# A nanobody against YddE

The target was the putative isomerase YddE from Oxalobacteraceae.

Target sequence: MIVHLLKCFGAEPGGGNAALVVENDGGSEAERQRFARERQVSACVFIDRQADGMVVLDYFYPHTRSPLCLHATLAAAHVLLTPPGAPATLTVTTAMRGQALQLLRSAEGLFISLAPQPAPAVTVEKYVPSELMGQHMQLLSPPVVASVGSPKLLLEVADRTTLRALRPNLELIADWSALHQVSGCYAYCRTGNNTYEGRNFNHLDPAQEDSATGVAAGALAWHLQRSLSLHQGHVTQQPCLIEVQYSRGEIRVGGMVQGST

Starting nanobody, numbered sequentially along the chain: ELQLVESGGGLVQAGGSLTVSCAASGFTFSDYNLGWSRQAPGKERELVAAIFTNGRAPYADTVKGRFTISRDNAKNTLYLQMNSLKPEDTAMYYCAAVLDSSYFGDGEPEYYWGQGTQVTVSG

Predicted complex (target, then binder):
């Protein structure tokens, strides 16, 4: 059994979302769930190499198995694609849903291909952003729901200062999101030519704010029809950088993967 | 091993009442947000009510004031009390469970569904 502790999407050395990547465990679903519970790392991904060469990814959080975890997939891509002689691309499948994922290594780094998904048809009334954020909101563009797998209500705010000061009404966000089949809000601002900063609100405990939300970065790039660099995690003190490539209606989400301390 | 089994559906006259229930097993019930969705023939599945781990319970506008969702964590059972039923409430009603979002970061939750119970409102 080989275990890798990796951090994904870090903007700085030692930063990012943690994942355990496990090879050659031979374990059952129950043994894998116990492994994840005992480690209490954000996510675990188990790599199953089948005799025919097929690679299967199986994801576990401490409390449940998951059909897909984007930063853990990026960590697995590091293990699979960066050794000497490894391929530049690899199609893998997920254990729970049999979903095909394309993993890519290029001069620009490691990426996962995502497809845009139909977003729920939601009419966002003018008062909704201010109600969800618990303050008067002056958005720079109309709010929109977009998805590359996890539908997000996208809210464009003026600048970093506004973004970092947000104290949203997390209970109202949860209510609204459940009723409209949306996975929370993603507030963002433009910081440069193709550079943005964002915050994800799909949690009830403020301490559980995500430091890097790759599916939200993908949804934003799809909405904007452009490649972008997205900073996240200032308020969590874990600065992250998510790179998104947009080309020919395809989304590729990537970032740095590094060994943990 | 996670199972959701609905019961209590049936035929009811317009203006009548019905309670559907969902028995759950194979998971820590109190860690999950729960809900009732419905699907009428030829229509998309829609969430009609949810109940969160903290007891907060949002309702769709089409059922607000007529339907009441509740959970009994000691019995691992979810309920939907439906009053003032209308013909347009006729649907297959599905119990759903999803792990509370505080256990996830950049991951996808798995939604678990029951097989459904038919509610038919005549008149």
């Amino acid at each position: 059994m080989i275990v890798h502790l990796l951090k994904c999407f870090g903007a700085e050395p030692g930063g990012g979302n943690a994942a355990l990547v496990v090879e050659n465990d031979g374990g059952s679903e129950a043994e894998r769930q116990r492994f994840a519970r005992e480690r209490q790392v954000s996510a675990c991904v188990f790599i199953d190499r089948q005799a025919d060469g097929m690679v299967v990814l199986d994801y576990f959080y401490p409390h449940t198995r998951s059909p897909l975890c984007l930063h853990a997939t990026l960590a697995a891509a590091h293990v699979l694609l960066t050794p000497p002689g490894a391929p530049a691309t690899l199609t893998v499948t997920t254990a729970m849903r049999g979903q095909a994922l394309q993993l890519l290594r290029s001069a620009e780094g490691l990426f996962i291909s995502l497809a845009p998904q139909p977003a729920p048809a939601v009419t966002v009334e003018k008062y909704v952003p201010s109600e969800l954020m618990g303050q008067h909101m002056q958005l720079l563009s109309p709010p929109v729901v977009a998805s590359v797998g996890s539908p997000k209500l996208l809210l464009e705010v003026a600048d970093r200062t506004t973004l970092r000061a947000l104290r949203p009404n997390l209970e109202l966000i949860a209510d609204w999101s459940a009723l409209h089949q949306v996975s929370g809000c993603y507030a963002y601002c433009r910081t440069g030519n193709n550079t943005y900063e964002g915050r994800n609100f799909n949690h009830l405990d403020p301490a559980q704010e995500d430091s890097a939300t790759g599916v939200a970065a993908g949804a934003l790039a799809w909405h904007l029809q452009r490649s972008l660099s997205l900073h996240q995690g200032h308020v969590t003190q874990q600065p992250c950088l998510i790179e998104v490539q947009y080309s020919r209606g395809e989304i590729r989400v990537g970032g740095m993967v590094q060994g943990s301390t | 091993e996670l199972q959701l089994v609905e019961s209590g559906g049936g035929l009811v006259q317009a203006g009548g009442s019905l309670t559907v229930s969902c028995a759950a097993s194979g998971f820590t019930f109190s860690d999950y947000n729960l809900g009732w969705s419905r699907q009428a023939p030829g229509k998309e599945r829609e969430l009609v009510a949810a109940i969160f781990t903290n007891g907060r319970a949002p309702y769709a506008d089409t059922v607000k004031g007529r339907f009441t969702i509740s959970r009994d964590n000691a019995k691992n059972t979810l309920y939907l009390q439906m009053n003032s039923l209308k013909p347009e409430d006729t649907a297959m009603y599905y119990c759903a469970a999803v792990l509370d979002s505080s256990y996830f970061g950049d991951g996808e939750p798995e939604y678990y569904w029951g097989q459904g119970t038919q509610v038919t409102v005549s008149g």

Every structure and binding outcome here was computed, and none came from an experiment.

## The CDR2 and CDR3 loops

We began with Y59V in CDR2 and S101Q in CDR3, which left predicted binding about the same. Position 59 only grazed target L179 either way, while glutamine gave up serine's hydrogen bond to the backbone of target N202, suggesting that bond was dispensable. The starting design remained the parent, the one on which further changes were made.

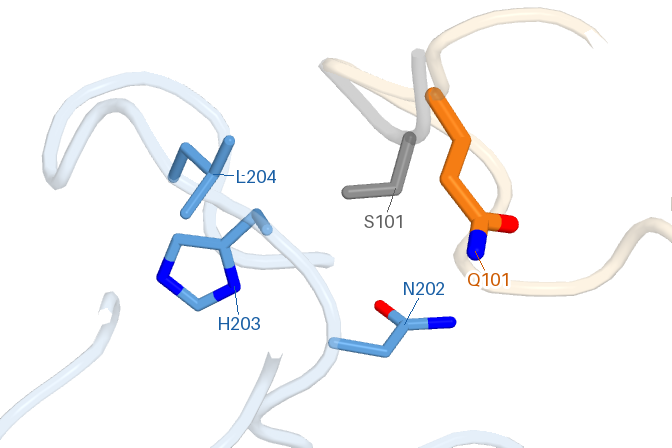
S101Q beside target N202, H203 and L204, with the old side chain gray, the new one orange and the target blue. Throughout, dashed lines are the polar contacts of just the one model drawn; a bond that most other predictions lack is treated as absent in the text.

Next, R56Y with E108L was predicted to weaken binding greatly. In CDR2, R56 had formed salt bridges with E171 and D175 on a target helix, which neutral tyrosine could not replace. In CDR3, E108 had hydrogen-bonded through its backbone to target S66 and L68. The variant had no reliable pose, so the cause stayed uncertain.

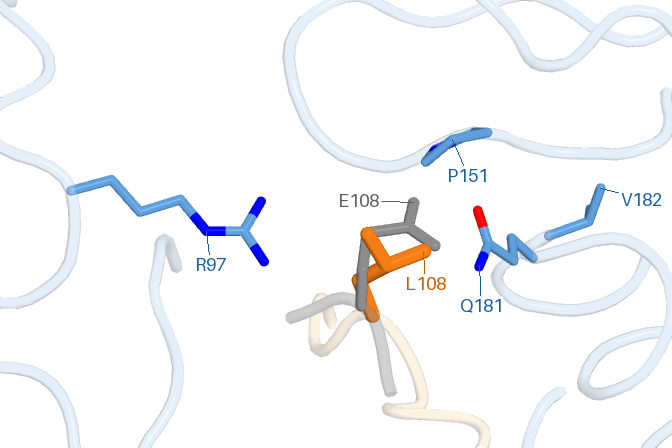
E108L near target R97, P151, Q181 and V182, with the old binder overlaid on the new pose.

S101T with Y103P outperformed the parent in silico by a wide margin and replaced it. Threonine made no lasting contact, while position 103 moved from target H63 to Q208. The binder's neighboring F104 gained packing against target S42 and P62. Proline may have stiffened CDR3 in a useful shape, though this step did not separate the two changes.

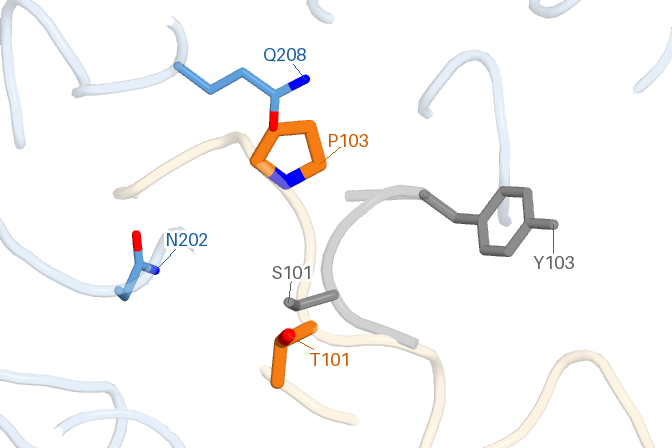
Y103P and S101T near target N202 and Q208, with the old binder overlaid.

## The middle of CDR3 and its neighbors

The calculation strongly disfavored D106T with E110Y. The binder's D106 had hydrogen-bonded to target H71 and rested against L70 and T213, while its E110 had paired with target R97. Both carboxylates were removed, plausibly costing polar anchors, and the variant could not be placed with confidence.

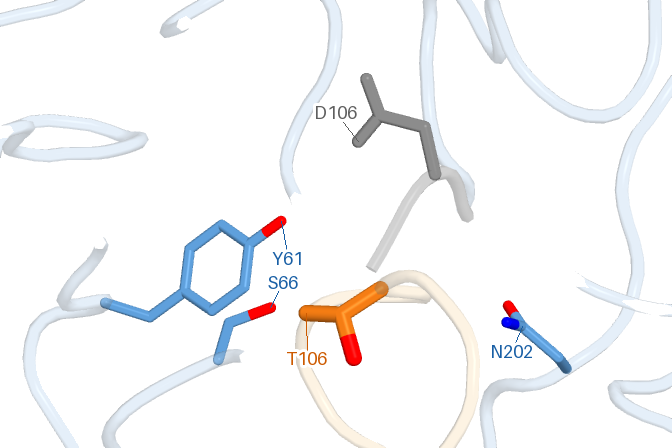
D106T near target Y61, S66 and N202, with the old binder overlaid.

Combining N54S, F104Y and E108M gave a poorer predicted binder. Position 54 had no stable contact in either form, and tyrosine kept target S42 and Y61 but exchanged P62 for D210. Methionine lost the salt bridge to target R97, bonding to it by backbone instead, and left L68 and G149 for Q117. The binder's D106 also lost its bonds to target H71, so a rearranged loop may have been responsible.

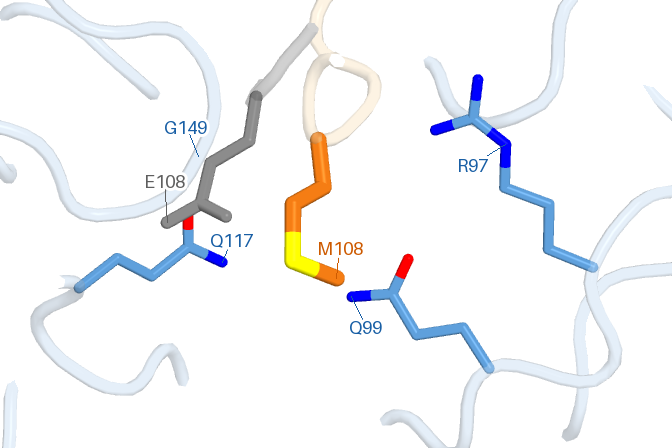
E108M among target R97, Q99, Q117 and G149, with the old binder overlaid.

Y59F with G105Y was predicted to impair binding severely. Position 59 still only brushed target L179. G105 had lain close to target N200, N202 and D210, whereas tyrosine reached toward Y61, P67 and R97, and the binder's D106 again let go of target H71. Perhaps the loop had no room for a ring where glycine had sat.

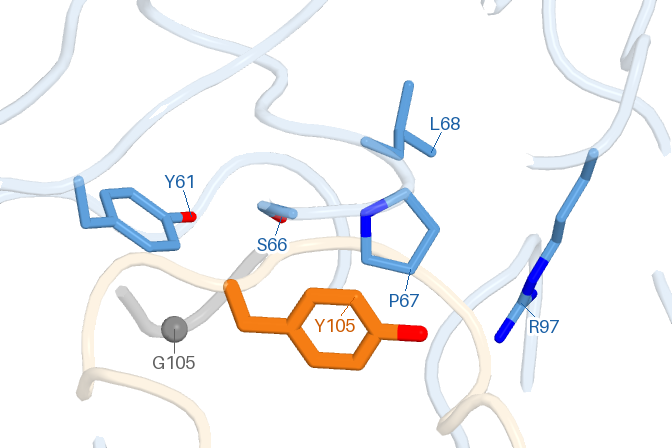
G105Y near target Y61, P67 and R97, with the old binder overlaid.

The pair P103N and E110Q underperformed in silico. Asparagine kept target Q208 and added H203, but the binder's F104 lost target S42 and P62. Glutamine preserved the packing at position 110 while reducing the salt bridge with target R97 to a hydrogen bond. A looser loop or the missing charge could each have mattered.

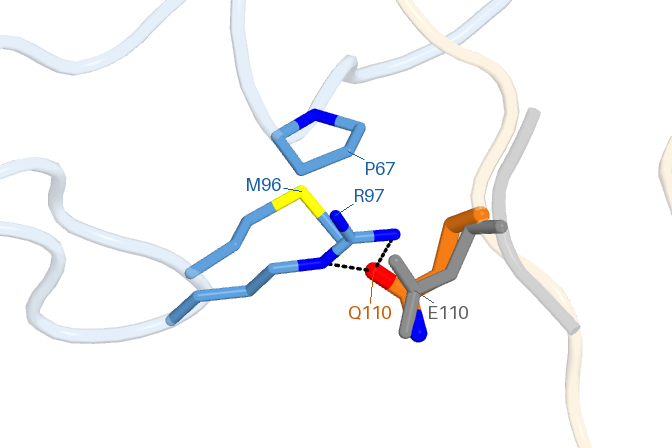
E110Q beside target P67, M96 and R97.

## The target helix and the CDR3 backbone

P58K with G107L made a much poorer predicted binder. In CDR2, P58 had rested on D175 and L179 of the target helix, and in CDR3 the G107 backbone had bonded to target Y61. No trustworthy pose emerged. Proline and glycine both have unusual backbone preferences, so either replacement might have distorted its loop.

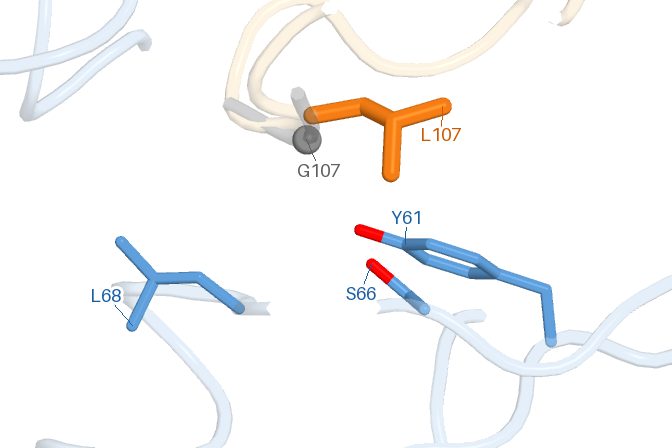
G107L near target Y61, S66 and L68.

P58A with P103L was also heavily disfavored by the calculation. Alanine retained the helix contacts, but leucine turned from target Q208 to H63, and the binder's F104 lost target S42 and P62. That loss had also accompanied asparagine at 103, suggesting that proline helped position its neighbor.

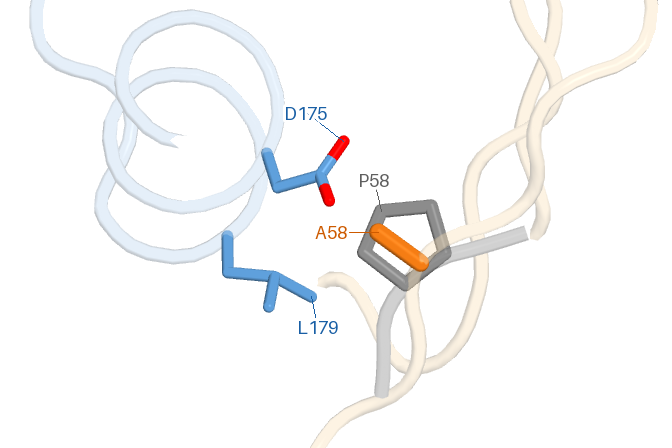
P58A against target D175 and L179.

## The flanks of CDR3

L99Y with E110V was predicted to weaken binding. Tyrosine packed against target R65 and M96, where leucine had made only glancing contact with the target. Valine kept target M96 but lost P67 and the salt bridge to R97. The added packing apparently did not make up for what was lost.

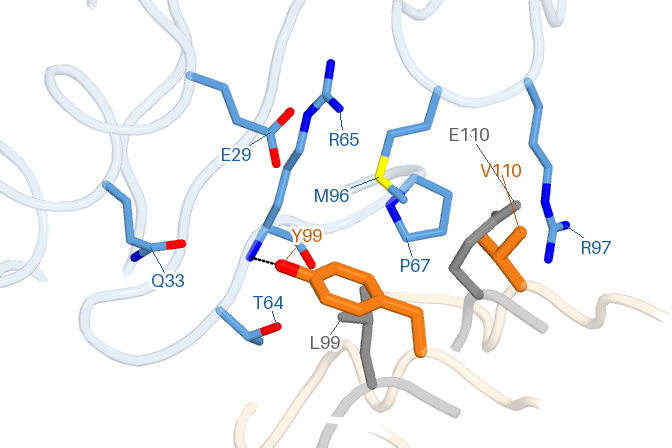
L99Y and E110V near target R65, P67, M96 and R97.

F104Y with P109L was predicted to improve binding, and this design became the parent. Tyrosine kept only target Y61 of the former ring contacts, so S42 and P62 were evidently not essential. Leucine traded a backbone bond to target R97 for packing on P151, V182 and S183. That partly nonpolar patch plausibly suited it, although neither change was tested alone.

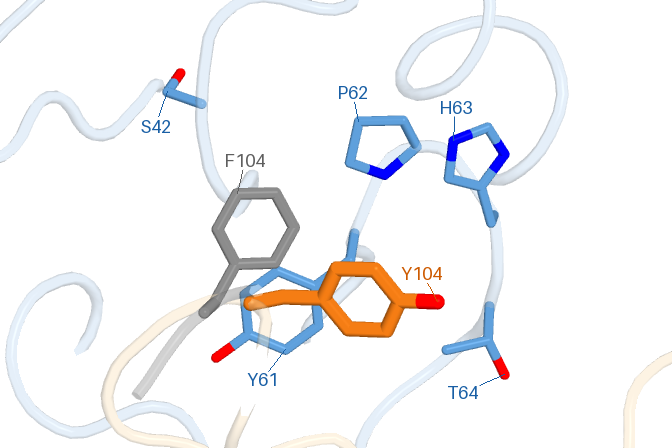
F104Y beside target S42, Y61, P62, H63 and T64.

With L99G and Y111R, the design underperformed badly in silico. Glycine lost leucine's light contacts, and arginine gave up tyrosine's packing on target Q181. The pose shifted, breaking bonds from the binder's D106 to target H71 and G214, and from its G107 to target Y61. These flanking residues may have braced the loop.

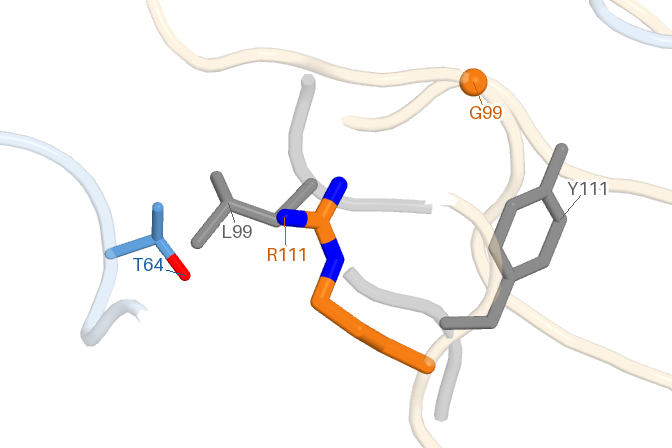
Y111R and L99G near target T64, with the old binder overlaid.

## CDR3 against the target's loops

D106A with E108Y was predicted to impair binding sharply. Aspartate had bonded to the target backbone at L70, H71, G214 and V215, despite the nearby negative charge of target D210. Alanine, with no polar side chain, kept none of this. Tyrosine left target L68, R97 and G149 for Q181, and the whole pose moved.

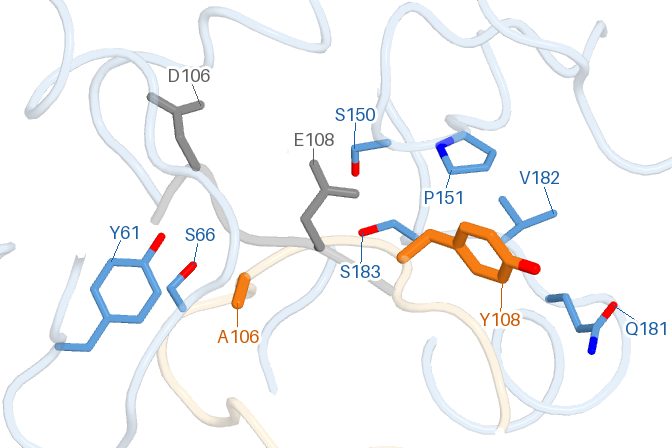
D106A and E108Y near target Y61, S150 and Q181, with the old binder overlaid.

The calculation favored L34M, N54S and E108M together, and all were carried forward. Neither M34 in CDR1 nor S54 held a steady contact. M108 lost the salt bridge to target R97 but kept L68 and G149 and added P67, a reasonable setting for a flexible nonpolar chain. N54S and E108M had appeared earlier in a disfavored combination, so the different parent or L34M may have mattered.

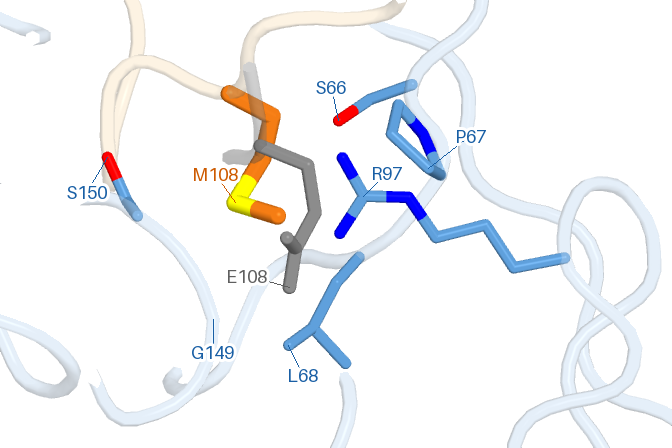
E108M among target P67, L68, R97 and G149.

P58K with P103L was predicted to weaken binding drastically. P58 had lain on target D175 and L179, and P103 on target H203 and Q208. Without a dependable pose, new contacts could not explain the result, but it agreed with every earlier step that removed either proline.

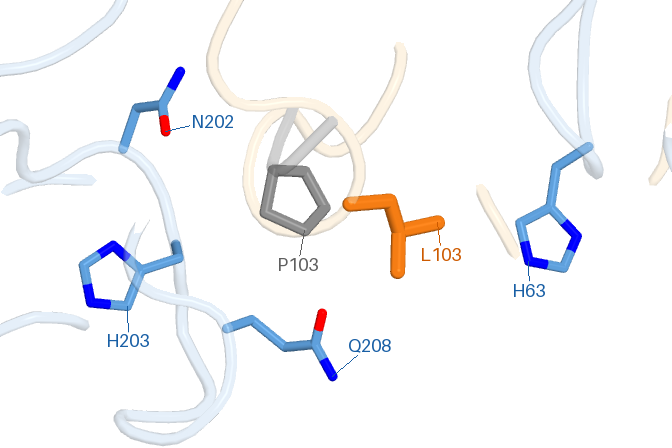
P103L near target H63, N202, H203 and Q208.

## The whole interface

The best design carried L34M, N54S, S101T, Y103P, F104Y, E108M and P109L. It was a far better predicted binder than the start, with a confidently modelled interface.

Final sequence: ELQLVESGGGLVQAGGSLTVSCAASGFTFSDYNMGWSRQAPGKERELVAAIFTSGRAPYADTVKGRFTISRDNAKNTLYLQMNSLKPEDTAMYYCAAVLDTSPYGDGMLEYYWGQGTQVTVSG

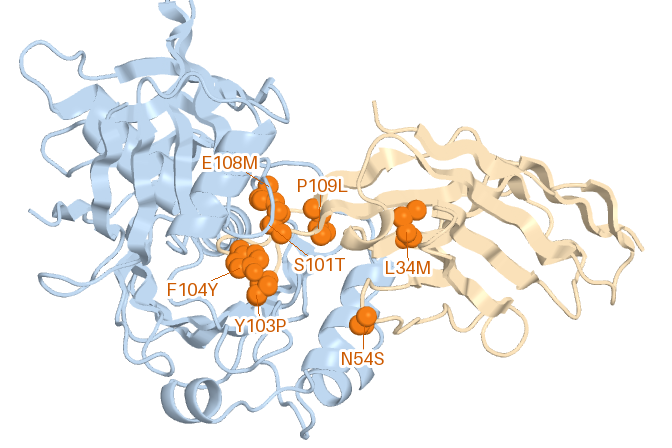
The final complex, with the target pale blue, the binder pale orange and the changed side chains as orange spheres.

At the target helix, the predictions favored designs with a positive R56 facing E171 and D175, supported by nonpolar packing from the binder's L47, F52 and P58. In CDR3, they favored proline at 103, an aromatic ring at 104 against target Y61, glycines at 105 and 107, and aspartate at 106 to engage the target backbone. Further along, the preferred design had nonpolar side chains at 108 and 109 against target L68 and V182, glutamate at 110 for target R97, and tyrosine at 111 on target Q181.

The calculations argued against enlarging those glycines, replacing the prolines at 58 and 103, or removing the charges at 56, 106 and 110. Because changes always came in combinations, each of these preferences remained an inference.